# Fitting a nanobody to a cysteine-rich CPCC domain

How does a protein grip a surface where acidic side chains lie interspersed with aromatic and aliphatic ones? Carboxylates are costly to strip of water unless they find polar partners, while their hydrophobic neighbours favor being covered. That was the problem posed by this site on a cysteine-rich CPCC domain-containing protein from Gammaproteobacteria. All the structures and outcomes here were computed, and none was measured in an experiment.

The target sequence was: MVKDNKIMDRFVSMEKHGCPICGYSDITVLDDFNLTTYEICECCGSESGVEYDQYSTPEAITKVRNEWVVEKRCEWWGDKSSIPKDWVPYSQMKSAGIKVPNRD

The starting nanobody (VHH) was: DVQLVESGGGVVQPGGSLRLSCVASGYPVSSLPGGWYRQAPGKEREKVAHINLSGKTLYADSAKGRFTISRDESKNTVYLQMNSLRPEDTAAYYCRAYLSAVHTLYWGQGTLVTVSS

Structure prediction before any mutation:
Amino acid sequence: MVKDNKIMDRFVSMEKHGCPICGYSDITVLDDFNLTTYEICECCGSESGVEYDQYSTPEAITKVRNEWVVEKRCEWWGDKSSIPKDWVPYSQMKSAGIKVPNRD
Amino acid sequence: DVQLVESGGGVVQPGGSLRLSCVASGYPVSSLPGGWYRQAPGKEREKVAHINLSGKTLYADSAKGRFTISRDESKNTVYLQMNSLRPEDTAAYYCRAYLSAVHTLYWGQGTLVTVSS
């Protein structure tokens, strides 16, 4: 059994702004009480409180991200007219401090 | 306590239009981010349209250009205007809202939309 770090399990380190999956910046994923907002990221389609929550481990976040990157090929989920000019998904993730999955 | 009641579903021919209504009680819709989901027989429930905390509207690709989500604060109602309906839009449509003050999701009971010739 994996030992729990009770302090780390109860301390929320996730940023309130920005999608933790894809790095899209125009979303609020935690409220002022560090609770999930149930907002849907227009970039990757991941929903705060559904695909992840405020206590999701880095490994759980990476699993969701790998599904978007590998299976969905970083496809924009929402209205295609909302895609930022010159949008590059790997640049978005890098700018958000996300280590991009190395898949061959 | 928030209650959501959908209405406006029915049977319509392809190319037709319907407007779904979701009447909220117990809290103002202007403060309830949420939207519309649908579930076709044998399929998983999917996101259709959403109004986020900032009031920005979001649409799944399948809904873009045909559906419009909106709110009417005077009637405490969220609408989904559905135009150019196709048989693949046949589903049960559910309204959902999130109330942050109690960290709770609220779902309506659903309204059926059938698109067939």

Residues are numbered sequentially along each chain, with no antibody numbering scheme. A script chose the mutations, all in the binder, and each variant was compared with the parent sequence, the best design up to that point.

## L53F, Y59F, R96L and Y98W

In CDR2, L53 lay against target T37 and E39, its backbone hydrogen-bonded to the latter, while Y59 only grazed target G78 and D79. In CDR3, R96 formed a salt bridge with target E47 and bonded to the Y38 backbone. Y98 bonded to the target's T36 backbone and rested on T37 and Y38.

Together, these mutations were predicted to be deleterious. No reliable binding geometry emerged, so the new contacts were unknown. Losing the arginine's charge and the hydroxyl of Y98 may have contributed.

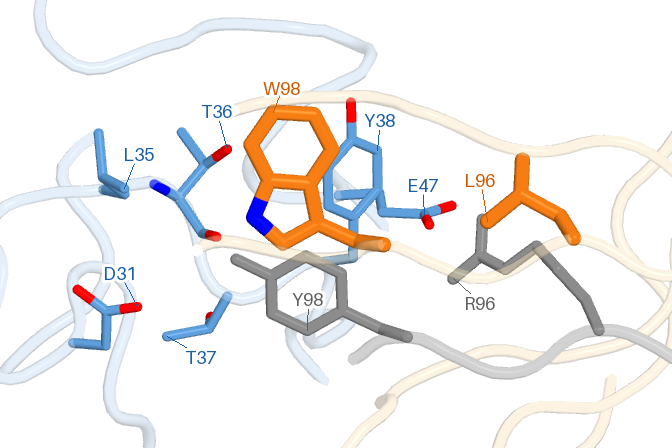
Y98W and R96L are shown near target T36, T37, Y38 and E47, with old side chains in gray, new ones in orange and target residues in blue. These views use one predicted model apiece and draw its polar contacts as dashes; a bond that most other predictions lack is treated as absent in the text.

## N52R

N52, in CDR2, simply leaned on target E39. With arginine there, computed binding went up, and the variant became the parent sequence.

R52 formed a salt bridge with target E39, packed on I27 and E39, and hydrogen-bonded to the backbone at D26 and I40. Its reach and hydrogen-bond donors probably outweighed the loss of the backbone bond from binder L53 to target E39.

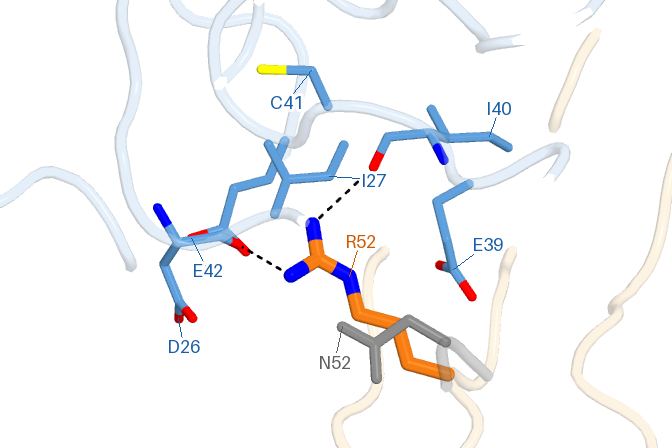
N52R is shown with target D26, I27, E39 and I40.

## L58P

L58, also in CDR2, packed against target E42. Proline underperformed in silico and was dropped.

It still touched target E42, so the contacts did not explain the loss. Proline restricts the backbone and lacks an amide hydrogen, which may have strained this part of the binder.

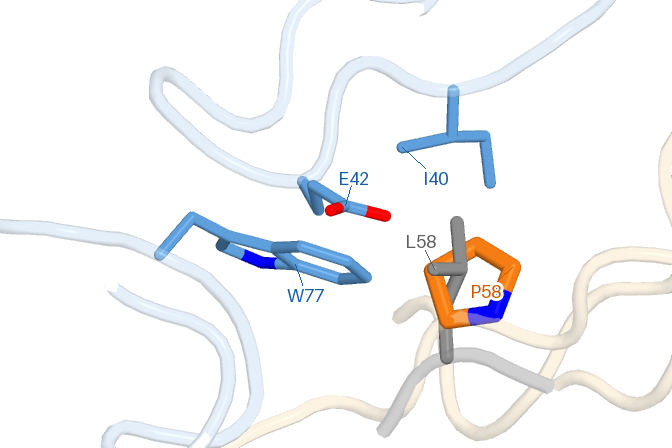
L58P is shown beside target I40, E42 and W77.

## R52S, L58T, Y98H and L105T

This variant replaced R52, with its network around target E39, and L58, which touched target E42. It also changed Y98, bonded to the target's T36 backbone, and CDR3's L105, which lay on target Y38. Predicted binding was weaker.

S52 kept only packing on target E39, H98 kept only target Y38, and T105 had no steady partner. Binder K56 also lost its salt bridge to target E42. T58 reached target I40, E42 and W77, and new backbone bonds appeared elsewhere, but these apparently did not compensate.

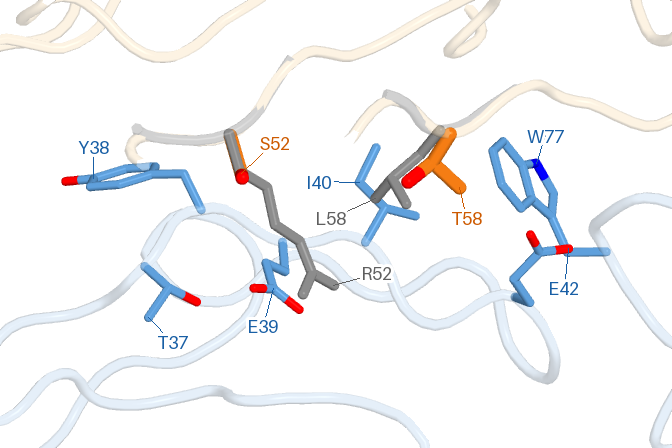
R52S and L58T are shown near target E39, I40, E42 and W77, with the old binder laid onto the new pose.

## R52Q

R52 paired with target E39, touched I27 and bonded to the D26 and I40 backbone. Glutamine was predicted to be neutral, and arginine stayed.

Q52 retained only the bond to the target's I40 backbone, while binder K64 gained contacts with target W77 and G78. Reaching that backbone may therefore have mattered more than charge, although the K64 contacts could have masked a loss.

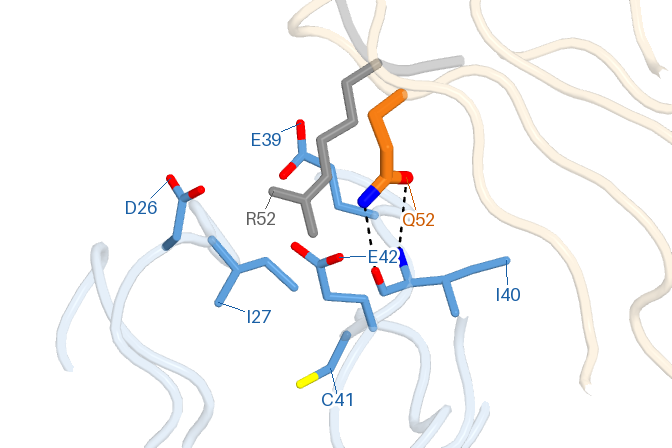
R52Q is shown with target D26, I27, E39 and I40.

## T57I and V102T

Neither T57 in CDR2 nor V102 in CDR3 had a steady contact with the target. The pair brought a predicted gain and was carried forward.

The new side chains made no steady contact either, leaving the gain unexplained. An effect on loop shape was possible, but neither mutation could be credited individually.

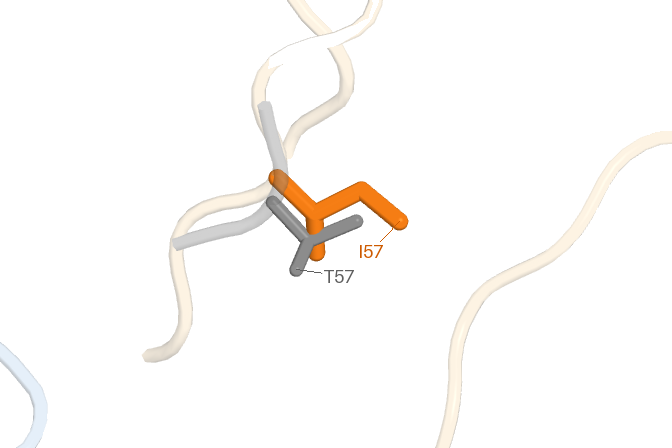
T57I is shown with no target residue close enough to be drawn.

## R96H and Y98N

R96 engaged target E47 and the Y38 backbone, while Y98 bonded to the target's T36 backbone and covered T37 and Y38. Computed binding went down when both were replaced.

H96 had no steady partner, and N98 merely touched target Y38. Histidine is shorter than arginine and mostly uncharged, and asparagine lacks tyrosine's reach, so either could have weakened CDR3's hold.

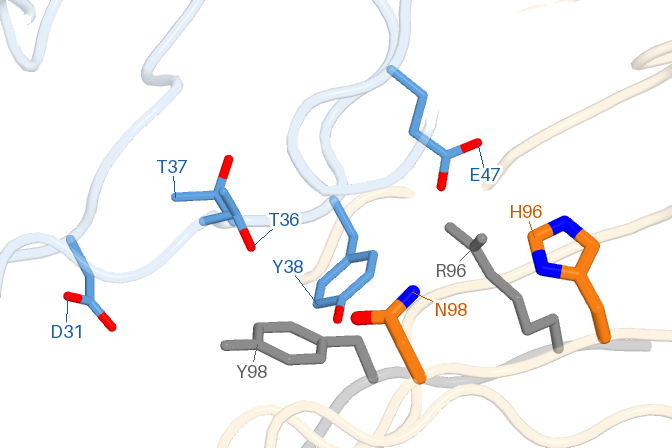
Y98N and R96H are shown near target T36, T37, Y38 and E47.

## H103N and L105I

H103, in CDR3, packed on target L35 and Y38 and hydrogen-bonded to both the backbone and side chain of T36. L105 lay on target Y38. The result was a large predicted loss.

N103 kept only the contact with target L35, while I105 still touched target Y38. The missing hydrogen bonds were a plausible cause, but isoleucine's different branching could also have mattered.

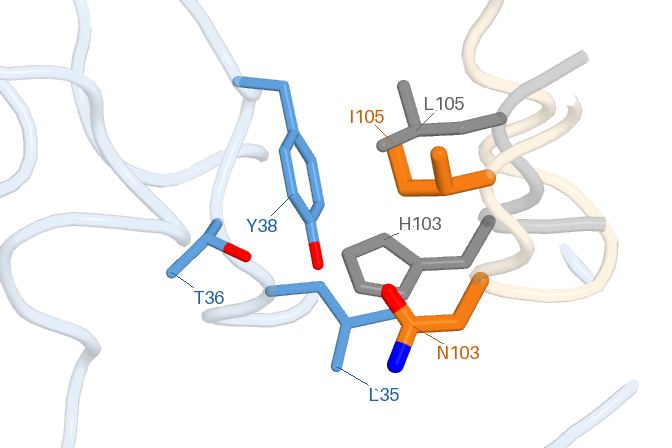
H103N and L105I are shown with target L35, T36 and Y38.

## P28A, P33G, Y59S and A101E

P28 and P33 in CDR1 and A101 in CDR3 had no steady target contacts. Y59 made a backbone-to-backbone hydrogen bond with target D79. This variant outperformed the parent sequence in silico and replaced it.

S59 kept that bond, which needs no particular side chain, and the other new residues found no steady partners. Binder L58 and K64 even lost packing on target I40 and D79, respectively. The contacts offered no explanation, though removing prolines might have let CDR1 settle differently.

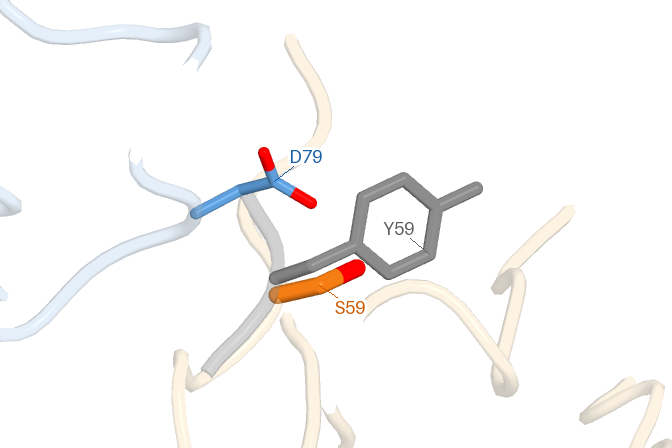
Y59S is shown next to target D79.

## L58M

L58 now rested on target E42 and W77. Methionine left computed binding essentially unchanged, so leucine remained.

M58 touched the same residues, and binder R52 picked up packing on target I27. A flexible hydrophobic side chain of similar size seemed able to do leucine's job.

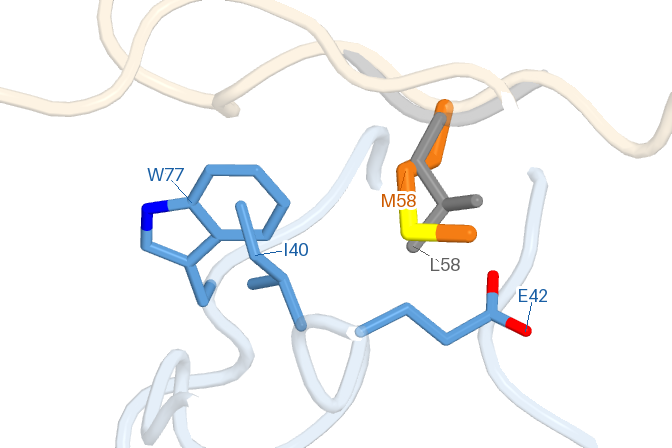
L58M is shown beside target I40, E42 and W77.

## L105W

L105 packed on target Y38. With tryptophan in its place, predicted binding was much weaker.

W105 still touched target Y38, but binder Y98 lost both its packing there and its bond to the target's T36 backbone. The bulky indole probably disturbed its CDR3 neighbour, and contacts gained by binder H50, D61 and K64 did not make up for it.

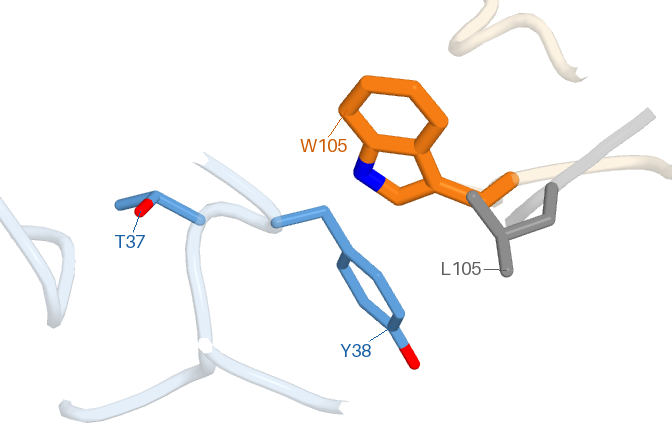
L105W is shown with target T37 and Y38.

## L105G

Here the leucine lying on target Y38 gave way to a residue with no side chain. Computed binding fell sharply.

G105 made no steady target contact, and binder K64's added packing on target D79 was no substitute. Lost hydrophobic cover and a looser backbone were likely costs. Together with tryptophan, this suggested a narrow size preference.

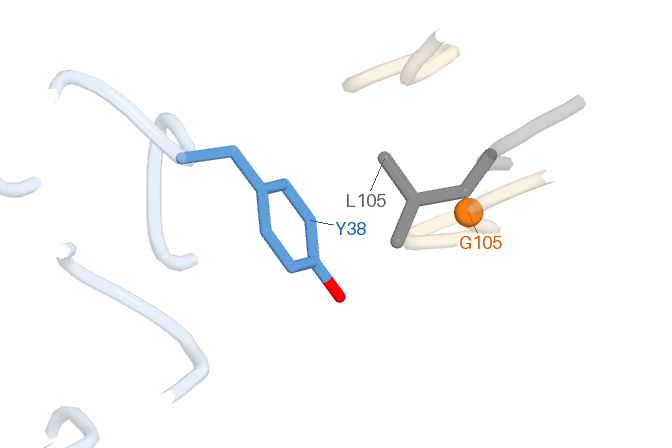
L105G is shown next to target Y38.

## H50R, R52N, R96I and L105N

H50, in CDR2, packed on target I40, and R52 engaged target E39 and the I40 backbone. R96 paired with target E47, and L105 touched target Y38. The combination was predicted to be strongly deleterious.

R50 took over the salt bridge to target E47 and bonded to the Y38 backbone, while I96 had no steady partner. N52 and N105 only packed on target E39 and Y38, respectively, and binder H103 lost its bonds to target T36 and its contact with Y38. Relocating the positive charge apparently could not offset the other changes.

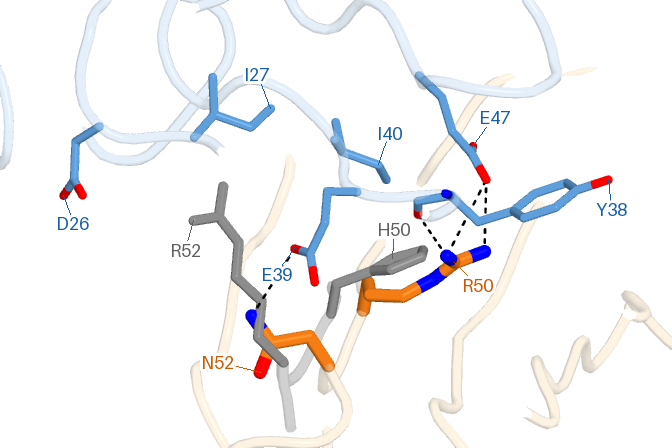
R52N and H50R are shown near target Y38, E39, I40 and E47.

## H50I, L58I, S59N and Y98F

H50 touched target I40, L58 touched target E42 and W77, and S59 bonded through its backbone to target D79. Y98 packed on target Y38 and bonded to the T36 backbone. This variant underperformed in silico.

I50 kept target I40, and N59 added a hydrogen bond to target D79. However, I58 no longer reached target W77, and F98, lacking a hydroxyl, lost the bond to target T36. Either loss might have been responsible.

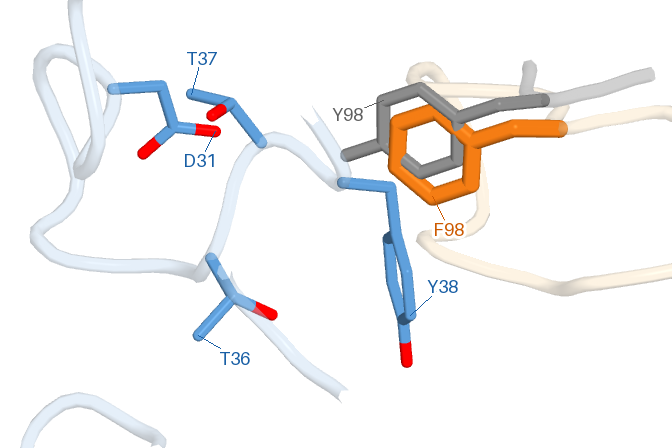
Y98F is shown near target T36, T37 and Y38.

## H103M

H103 hydrogen-bonded to target T36 and packed on L35 and Y38. Methionine produced a predicted loss.

M103 touched only target L35. This lone mutation suggested that hydrophobic bulk could not replace the imidazole, which combines a flat packing face with hydrogen-bonding nitrogens.

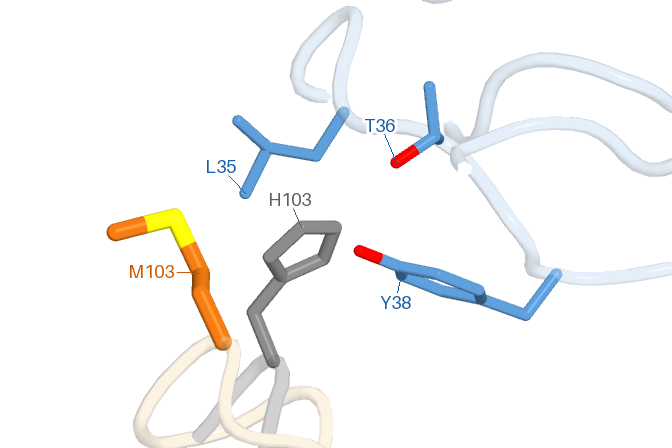
H103M is shown with target L35, T36 and Y38.

## G34L

G34, in CDR1, had no steady contact with the target. Leucine was predicted to be beneficial and entered the parent sequence.

L34 had no steady target contact either, so any explanation was indirect. It may have improved packing within the nanobody or restrained a flexible backbone.

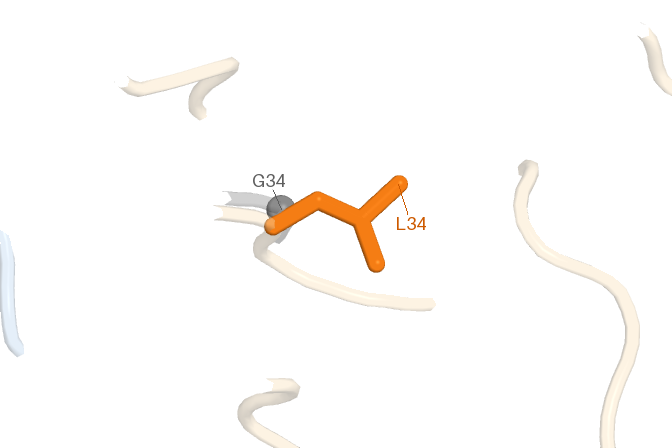
G34L is shown with no target residue near enough to be drawn.

## L58Y, S59A, R96M and L105R

L58 lay on target E42 and W77, and S59 made the backbone bond to target D79. R96 paired with target E47, and L105 packed on target Y38. Predicted binding dropped steeply.

The variant could not be placed on the target with confidence. Removing the charge at 96 and introducing one at 105 were both plausible causes, but neither was isolated.

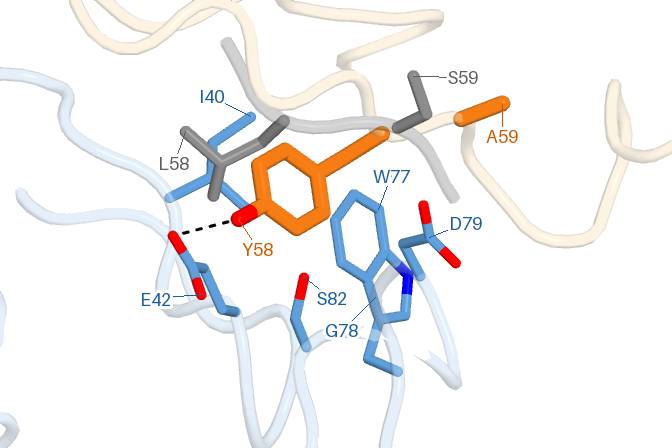
L58Y and S59A are shown near target I40, E42, W77 and D79.

## L105W in the G34L background

Tryptophan again replaced the leucine resting on target Y38, this time in the updated parent sequence. It underperformed by a wide margin in silico.

W105 both packed on and hydrogen-bonded to target Y38, yet binder H103 lost its contact with that tyrosine and binder L58 lost target W77. As before, the large ring seemed to gain its place at the expense of other contacts.

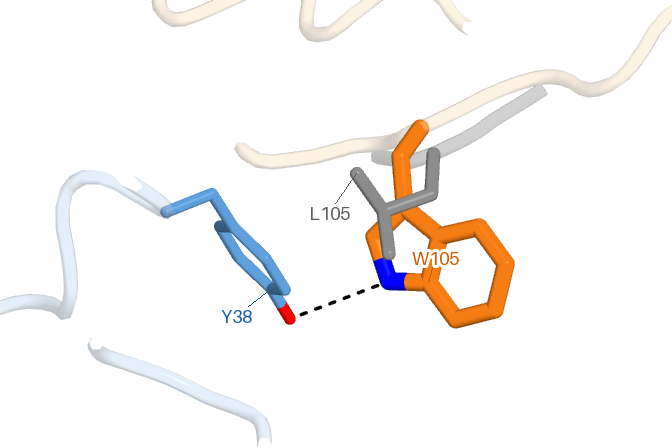
L105W is shown against target Y38.

## K56N and L105I

K56, in CDR2, formed salt bridges with target D26 and E42, while L105 touched target Y38. Changing both gave a large predicted loss.

N56 had no steady partner, I105 stayed on target Y38, and binder L58 shifted from target W77 to I40. The lost salt bridges were a likely contributor, though both variants containing I105 fared poorly, so isoleucine also remained suspect.

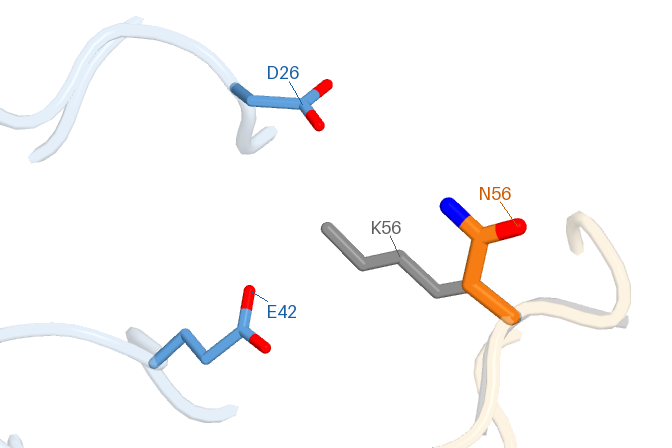
K56N is shown with target D26 and E42.

## The final design and the target's preferences

The best design carried P28A, P33G, G34L, N52R, T57I, Y59S, A101E and V102T. Its predicted binding was far stronger than that of the starting nanobody, and its interface was modelled with confidence.

Its sequence was: DVQLVESGGGVVQPGGSLRLSCVASGYAVSSLGLGWYRQAPGKEREKVAHIRLSGKILSADSAKGRFTISRDESKNTVYLQMNSLRPEDTAAYYCRAYLSETHTLYWGQGTLVTVSS

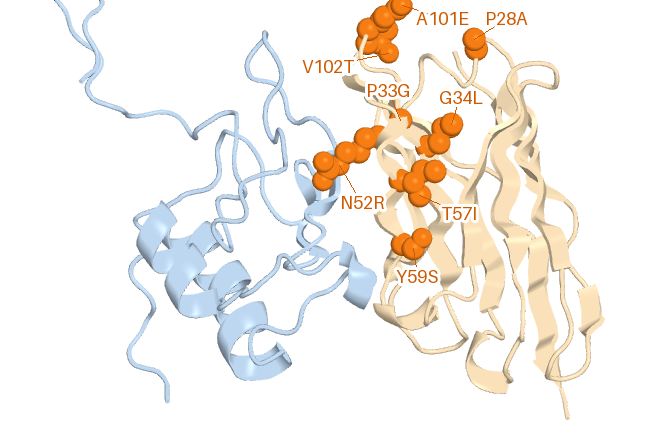
The final complex is shown with the target in pale blue, the binder in pale orange and side chains that differ from the start as orange spheres.

The predictions favored long polar or basic side chains facing the target's acids. At binder position 52, arginine or glutamine reached the target's I40 backbone. K56 met target D26 and E42, and R96 met target E47, although these binder residues were only changed alongside others. The framework, never mutated, also contributed: binder K47 paired with target E51 and packed on I40 and W77, binder Y37 bonded to target E47, and binder D61 paired with target K80.

Around target T36 and Y38, the predictions favored hydrogen-bonding rings, H103 and less certainly Y98, with leucine at 105. Position 58 suited leucine or methionine against target E42 and W77, while position 59 bonded to target D79 through its backbone. Residues without steady target contacts, such as L34, also mattered in the models.

The changes to avoid, by these predictions, were proline at 58, methionine at 103, and glycine or tryptophan at 105. More tentatively, they argued against any other replacement of L105 and against removing the charges at 56 and 96.